The target is an ester cyclase from a Chloroflexota bacterium.

Target sequence: MSATNKEIARRFYEEVENQGRLDLIDELIAPDFRDVFNSSAFGPAVGREGIRNLVINLRKRPDFHIEIEDLIAEDDKVVMRMPRGVEVLRIVNGRIAERWVIIDRSPHPA

Starting minibinder sequence: SDADRIKEQLRRPIEILKLIMRVLKRILKRVKRMLREDPDGDDRRREALENEAEGIERLIEGADMLEEFVERRLERVN

Modelled complex:
């Protein structure tokens, strides 16, 4: 349950965002997905197409990389900590439905 | 009602910010324990752990300030 949610989150960050596996979006992202809060230049994303376009644009930056420092699942949410911020994913029926992105005021590549 | 919708929109960020702070505090406890259990350890490792703890503390402080701000806005929606 929370181990499964943690793996869903890890696959999104590692395989979709870091590796560009856009073919996994329908499996990992809910069709009604939305960024509830996202301060990045490329957000907020809505729906699977929004995530697809966001990831395409993020990966145009040659130094883009998500470095997961902690990944913690609790109930229906997964908290991911990276050097410059925190993201929270809400997972519903095995798919990411909502996201919050909070940045540590440093420039963000995307 | 519009007031009920606004209240719900404000409550969700509050709950997320509280979750973030709870998780970050748990991680901070782990880091501080590692520092206590190796007080004479490698200077490079100690510095890295201290920098990690400081960064987590800044994220907690930012989340706390934002949570308080949203709480005050929620209280004004009557």
């Amino acid at each position: 349950m929370s181990a499964t949610n943690k793996e869903i989150a890890r696959r999104f960050y590692e395989e979709v965002e870091n590796q560009g596996r856009l073919d996994l979006i329908d499996e990992l992202i809910a069709p009604d997905f939305r960024d509830v809060f996202n301060s990045s230049a490329f957000g907020p994303a809505v729906g699977r197409e929004g995530i697809r376009n966001l990831v395409i644009n993020l990966r145009k930056r040659p130094d883009f990389h998500i470095e997961i420092e902690d990944l913690i699942a609790e109930d229906d949410k997964v908290v991911m900590r990276m050097p410059r911020g925190v993201e929270v994913l809400r997972i519903v029926n095995g798919r990411i439905a909502e996201r919050w992105v909070i940045i540590d005021r440093s420039p963000h590549p995307a | 009602s519009d007031a009920d919708r606004i209240k719900e929109q404000l409550r969700r960020p509050i709950e997320i910010l509280k979750l973030i702070m709870r998780v970050l505090k748990r991680i901070l406890k782990r880091v501080k324990r590692m520092l206590r259990e190796d007080p004479d350890g490698d200077d490079r490792r100690r510095e890295a752990l201290e920098n990690e703890a400081e960064g987590i503390e800044r994220l907690i402080e930012g989340a706390d300030m934002l949570e308080e701000f949203v709480e005050r806005r929620l209280e004004r929606v009557n």

All structures here are computed models of the binder with its target, and the outcomes drawn from them are predictions, not measurements.

The first mutant carries Leu59→Phe in the binder's second helix, where the leucine rests against the target's Asp104. The substitution is computed to be unfavorable, so the starting design remains the running best. The mutant cannot be placed reliably on the target. The ring may be too bulky for this site, but there are no dependable contacts to confirm that.

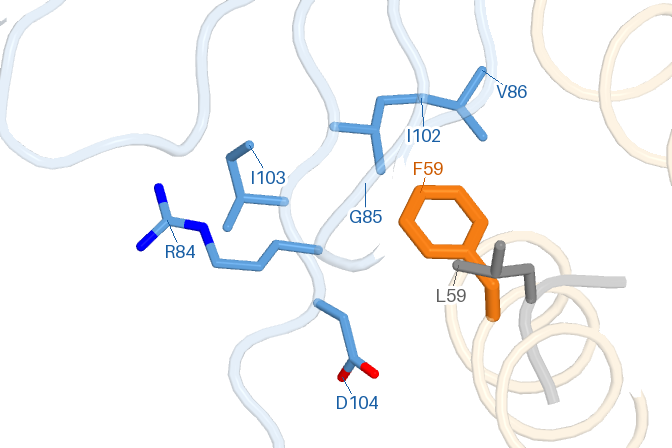
Binder Leu59→Phe is shown near target Gly85, Val86, Ile102 and Asp104, with the old side chain gray, the new one orange and target residues blue. These views use one predicted model apiece and draw its polar contacts as dashes; the text goes by what most predictions agree on, which may be fewer bonds.

In the binder's first helix, Arg22→Lys alters a residue that forms a salt bridge with target Glu74. By the score, this mutant is inferior to the running best and is dropped. Its modeled position is uncertain. Lysine keeps the positive charge, so the loss may reflect arginine's longer reach or its ability to offer a carboxylate two hydrogen bonds at once.

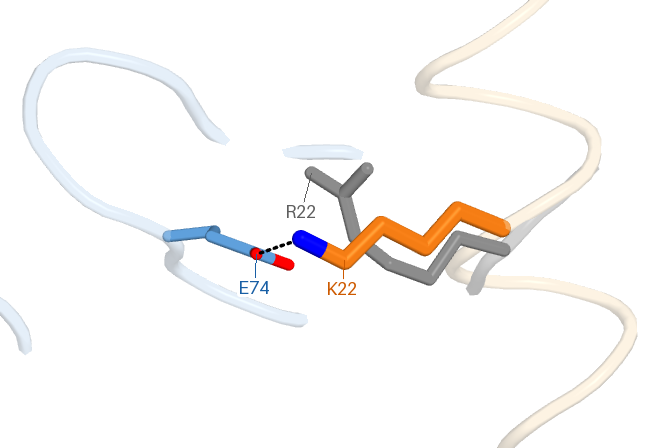
Binder Arg22→Lys appears beside target Glu74.

Arg12→Lys makes the same exchange earlier in that helix, where the arginine pairs with target Glu98 but also lies near the target's positive Arg34 and Arg90. The score is essentially unchanged, and arginine stays. Again the model gives no trustworthy arrangement, though keeping the charge plausibly preserves both the attraction and the repulsion.

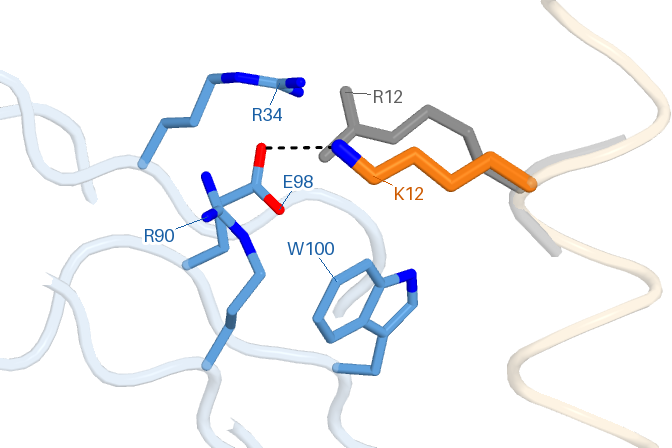
Binder Arg12→Lys is drawn with target Arg34, Arg90, Glu98 and Trp100.

Leu66→Lys replaces a second-helix residue that has no consistent contact with the target. This substitution is computed to be highly favorable, and the mutant becomes the running best. Lys66 lies against target Phe37, while binder Ile20 loses contact with target Ile102. A lysine can lay its carbon chain along an aromatic ring while leaving its charge in water, which may suit this site, although that one contact hardly explains so large a gain.

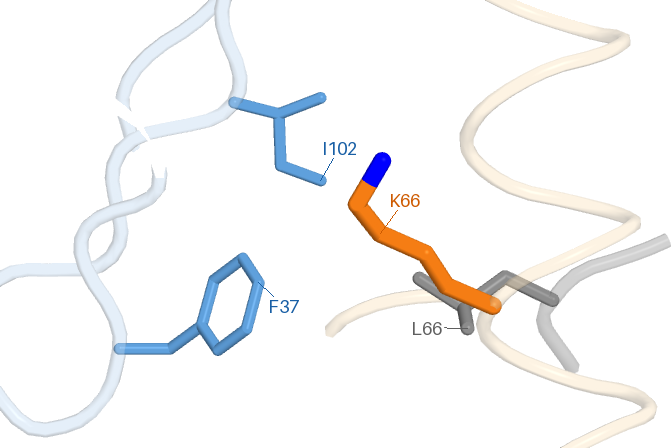
Binder Leu66→Lys is shown with target Phe37 and Ile102.

With Lys66 in place, Gly62→Leu adds a side chain one helical turn away, where glycine makes no regular target contact. The mutant is superior by the score and takes over as the running best. Leu62 reaches target Ile102 and Asp104, and binder Arg12 is no longer close to target Arg34 in this model. The leucine probably fills unused space with nonpolar surface, and it may also steady the helix, since glycine is a poor helix former.

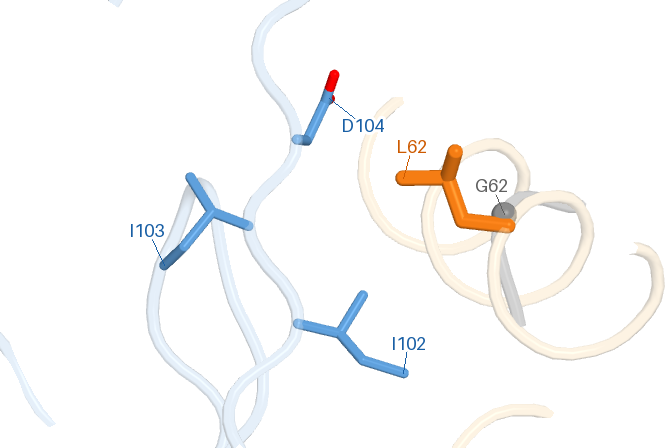
Binder Gly62→Leu appears alongside target Ile102, Ile103 and Asp104.

Back in the first helix, Pro13→Asn changes another residue with no sustained target contact. The result is computed to be favorable, so Asn13 joins Leu62 and Lys66 in the running best. The asparagine hydrogen-bonds to target Trp100 and sits against target Phe37, which binder Leu17 now touches too. These contacts may account for the gain, as may the removal of a proline, which lacks the backbone NH used in helical hydrogen bonding.

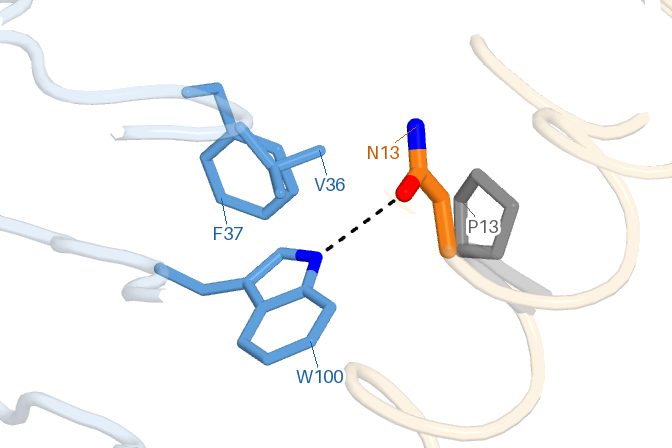
Binder Pro13→Asn is drawn near target Val36, Phe37 and Trp100.

Leu59→Asn returns to the second-helix leucine, which in the running best lies against target Gly85. The score rates this mutant inferior, and leucine is retained. Asn59 touches target Val86 instead, and binder Leu17 parts from target Phe37. Two like-charge pairings also disappear, binder Arg30 with target Arg81 and binder Glu52 with target Glu69, without rescuing the result. A polar amide may be poorly compensated for giving up water beside a valine.

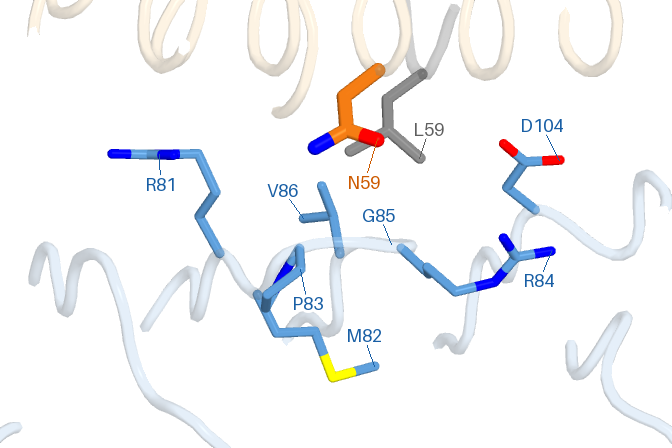
Binder Leu59→Asn is shown with target Arg81 through Val86 and Asp104.

Binder Gln9, in the first helix, hydrogen-bonds to target Arg34, and Gln9→Ala trims it to a methyl group. The substitution is computed to be neutral and is not carried forward. Alanine makes no lasting target contact, which suggests that the hydrogen bond contributes little, perhaps because water serves both partners about as well.

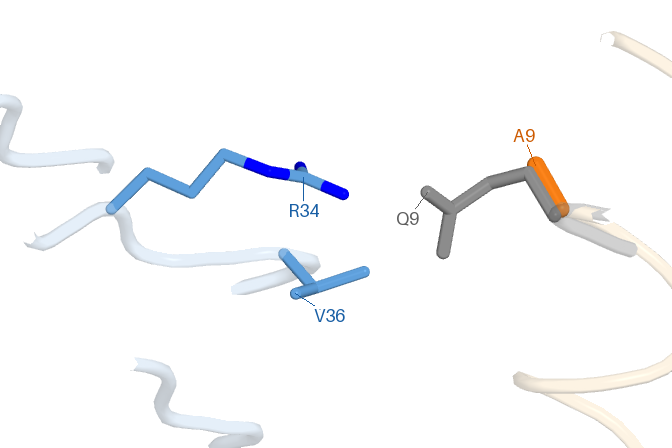
Binder Gln9→Ala appears with target Arg34 and Val36.

Glu52→Tyr alters a second-helix glutamate that lies against target Arg81 and forms a salt bridge with it, while sitting near the target's acidic Glu69 and Asp70. This mutant is computed to be unfavorable and is set aside. The tyrosine touches Glu69 and Arg81 and hydrogen-bonds to Asp70, Arg81 and the Glu69 backbone. Binder Leu17, Val23 and Leu59 gain contacts with target Ile102, Ile72 and Val86, respectively. However, binder Asn13 and Leu17 both leave target Phe37, and binder Arg30 loses its salt bridge to target Asp70. Losing two salt bridges and the Phe37 contacts probably outweighs the additions.

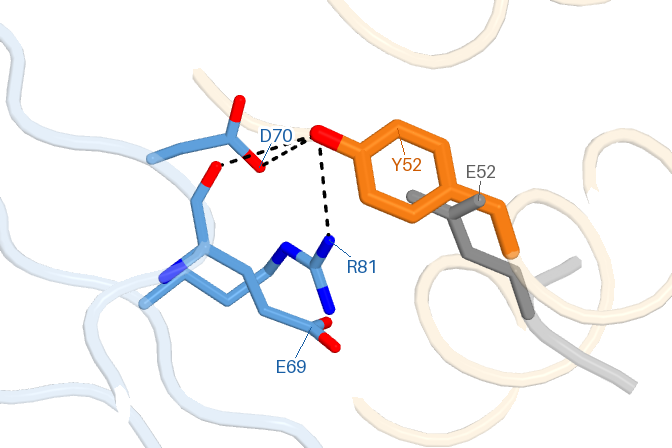
Binder Glu52→Tyr is drawn with target Glu69, Asp70 and Arg81.

Farther along the second helix, Val70→Phe enlarges a residue that does not regularly meet the target. The mutant is level with the running best by the score, so valine stays. The new ring reaches target Phe37, but this added aromatic contact brings no evident benefit.

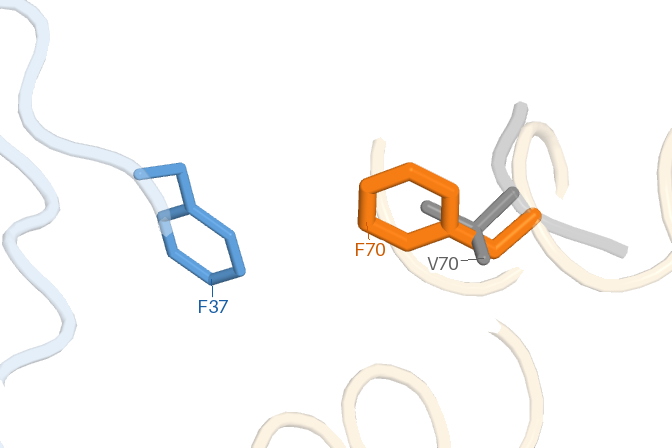
Binder Val70→Phe is shown beside target Phe37.

Arg26→Ala shortens a first-helix arginine that paired with target Glu74 in the starting design but now only grazes target Ile72. The computed effect is negligible, and the running best stands. Alanine has no stable contact with the target, consistent with the arginine contributing little in this arrangement.

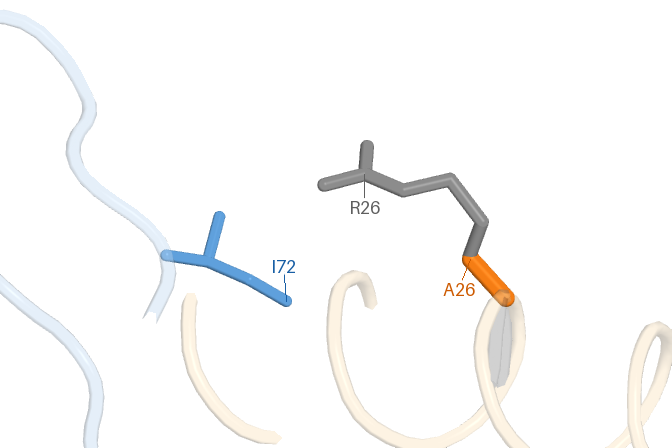
Binder Arg26→Ala appears near target Ile72.

Arg12→Ser removes the charge from a first-helix residue that, in the running best, is once again near the like-charged target Arg34. By the score the mutant is neither superior nor inferior, and it is not kept. Serine just brushes target Trp100. Any repulsion relieved seems to be small, or offset by something the contacts do not show.

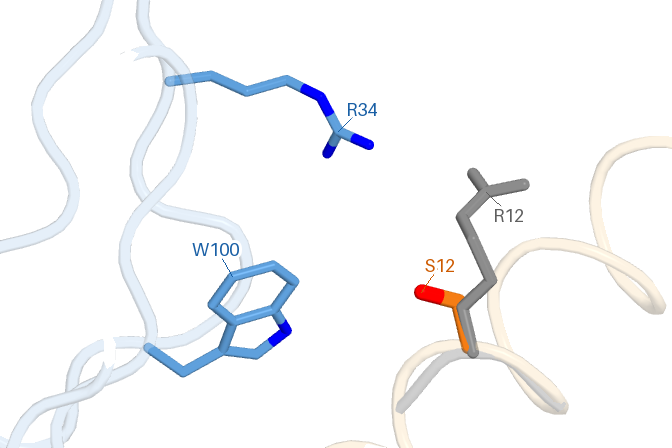
Binder Arg12→Ser is drawn with target Arg34 and Trp100.

Leu59→Tyr puts a ring bearing a hydroxyl group where the binder's leucine meets target Gly85. The substitution is computed to be strongly unfavorable and is discarded. Tyrosine hydrogen-bonds to the target backbone at Pro83, Arg84 and Gly85 and presses against Gly85, Val86 and Asp104. Binder Val23 gains target Ile72, but binder Asn13 and Leu17 lose target Phe37, and binder Leu24 loses target Arg81. Accommodating the ring appears to shift the binder, so that a well-connected side chain comes at the expense of the wider interface.

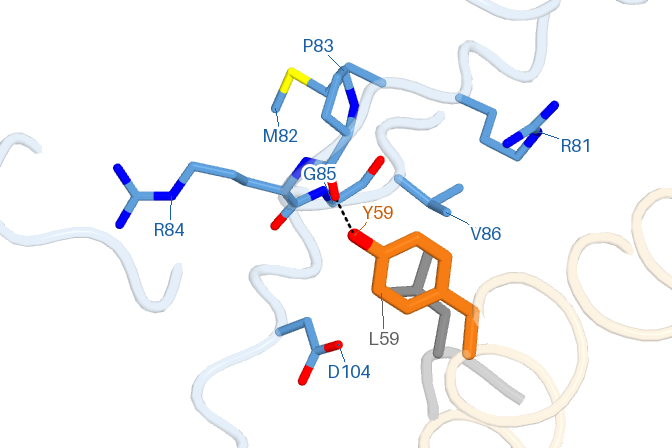
Binder Leu59→Tyr is shown with target Arg81 through Val86 and Asp104.

Asn13→Gln adds one methylene to the first-helix residue that touches target Phe37 and hydrogen-bonds to target Trp100. The score hardly moves, leaving asparagine in place. Glutamine lacks that hydrogen bond but lies against target Val36 as well as Phe37. Either the extra contact compensates, or the earlier gain here owes more to removing proline than to the bond.

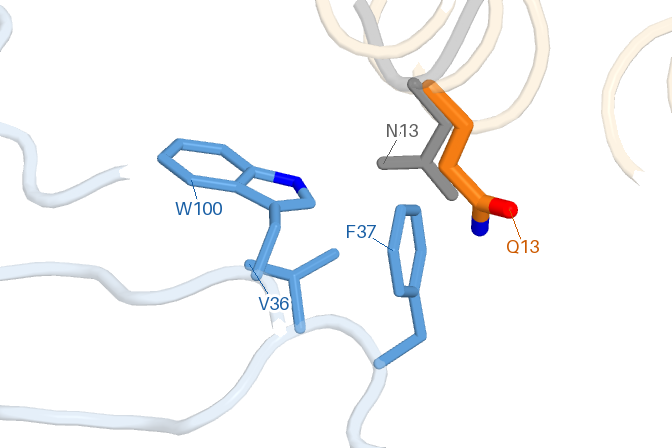
Binder Asn13→Gln appears with target Val36, Phe37 and Trp100.

One turn along, Leu17→Val shrinks another binder residue that rests on target Phe37. This substitution is computed to make no real difference, and leucine remains. Valine still reaches the ring, so either nonpolar side chain seems adequate.

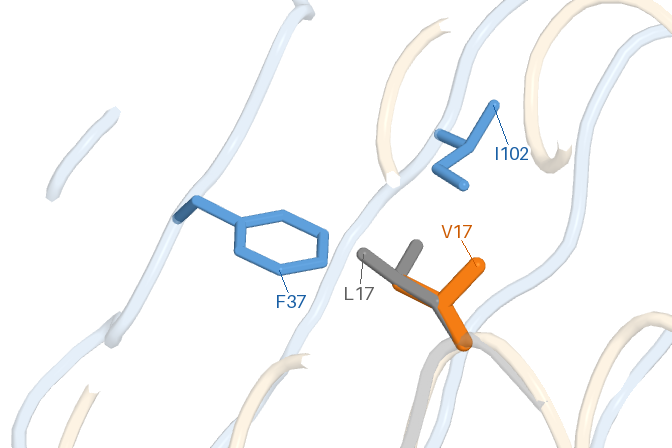
Binder Leu17→Val is drawn near target Phe37 and Ile102.

Ile20→Tyr changes a first-helix residue seated on Val86 and Val88, in one of the target's strands. The mutant is far inferior by the score, and isoleucine is kept. Tyrosine retains both contacts, adds target Glu87, Trp100 and Ile102, and hydrogen-bonds to the backbone of Val86 and Trp100. These contacts alone do not explain the drop. Possibly the large ring crowds a nonpolar patch that isoleucine already fits, and burying its hydroxyl costs more than the hydrogen bonds return.

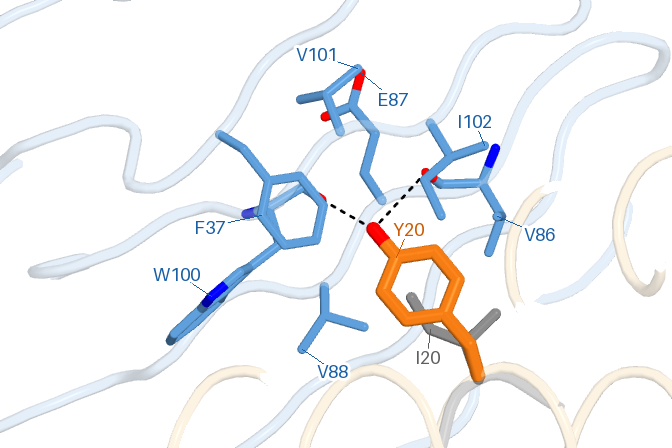
Binder Ile20→Tyr is shown among target residues including Val86, Glu87, Val88, Trp100 and Ile102.

In the second helix, Glu61→Ala removes an acidic group with no consistent partner on the target. The outcome is computed to be neutral, and the substitution is not adopted. Alanine is likewise out of contact. Nearby, binder Arg58 gains a hydrogen bond and close contact with target His108, apparently to little effect.

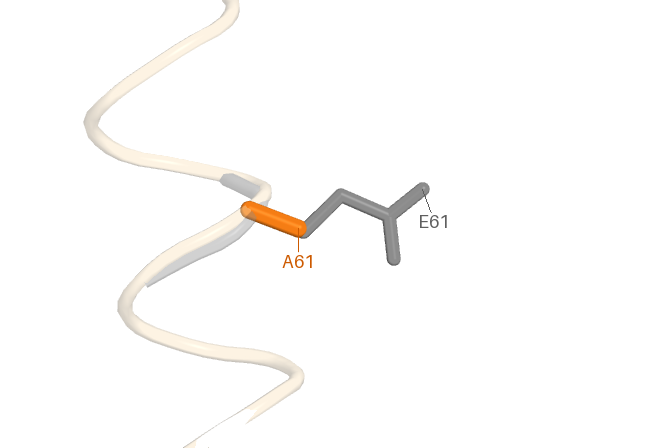
Binder Glu61→Ala is shown with no target residue close enough to draw.

Glu50→Ile exchanges another second-helix glutamate, also without a regular target contact, for a branched nonpolar residue. The score puts the mutant about even with the running best, which is retained. Isoleucine does not engage the target either, as expected of a position outside the interface.

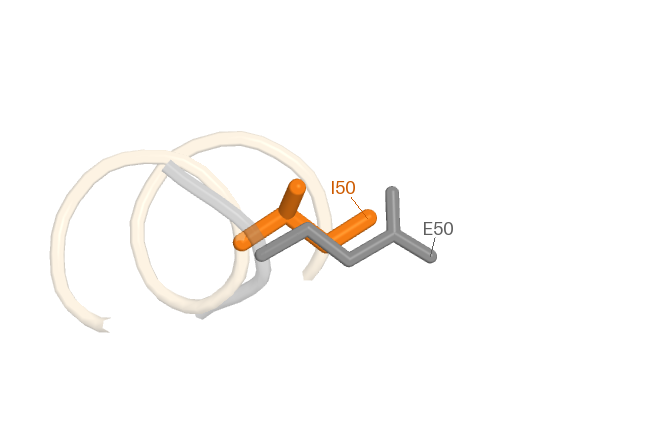
Binder Glu50→Ile appears without target residues, none being near enough to include.

Lys66→Arg revisits the second-helix lysine, which in the running best no longer holds a steady contact with the target. The two designs are comparable by the score, so lysine stays. Arginine lies against target Phe37, as lysine did when first introduced. Both long, positive side chains seem acceptable, and the earlier gain here may not depend on touching that ring.

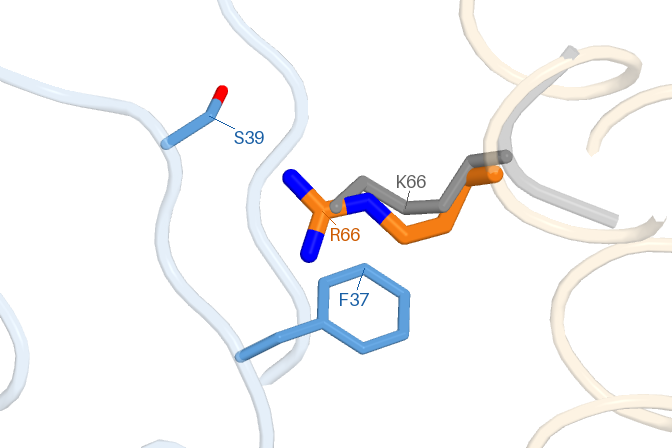
Binder Lys66→Arg is drawn with target Phe37 and Ser39.

The best design overall combines Pro13→Asn, Gly62→Leu and Leu66→Lys. It is far superior to the starting design by the score, and its interface is predicted with confidence.

Final minibinder sequence: SDADRIKEQLRRNIEILKLIMRVLKRILKRVKRMLREDPDGDDRRREALENEAEGIERLIELADMKEEFVERRLERVN

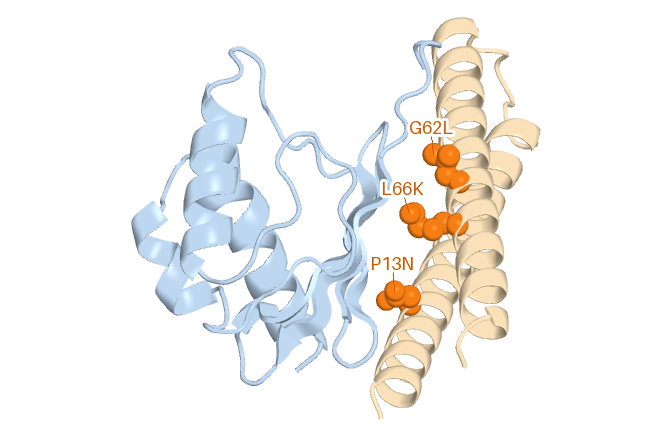
The whole final complex is shown with the target pale blue, the binder pale orange and the side chains that differ from the start as orange spheres.

The predictions favor a binder that covers this target's strands with medium-sized aliphatic side chains. In the first helix, Ile16, Leu19, Ile20 and Val23 together meet target Lys77, Val79, Val86, Val88 and Trp100, while binder Leu24, Ile27 and Ile56 gather around target Arg81. Salt bridges link binder Arg22, Arg30, Glu52 and Arg58 to target Glu74, Asp70, Arg81 and Asp104, respectively. Among these binder positions only Ile20, Arg22 and Glu52 are tested, and each is preferred to its one replacement. The roles of the others rest on modeled contacts alone.

The computed gains all come from binder positions that lacked steady contacts beforehand. Position 62 favors leucine over glycine, reaching target Ile102 and Asp104. Position 13 favors an amide side chain over proline beside target Phe37, a ring that leucine or valine at position 17 can also cover. Position 66 favors a long, positive residue over leucine, for reasons the contacts leave open.

The predictions argue against tyrosine at binder positions 20 and 52, lysine at 22, and either an aromatic ring or asparagine in place of Leu59. The substitutions tried at 9, 12, 26, 50, 61 and 70 matter little. Extra contacts do not by themselves improve predicted binding, so a new side chain is best judged together with what the rest of the interface gives up to accommodate it.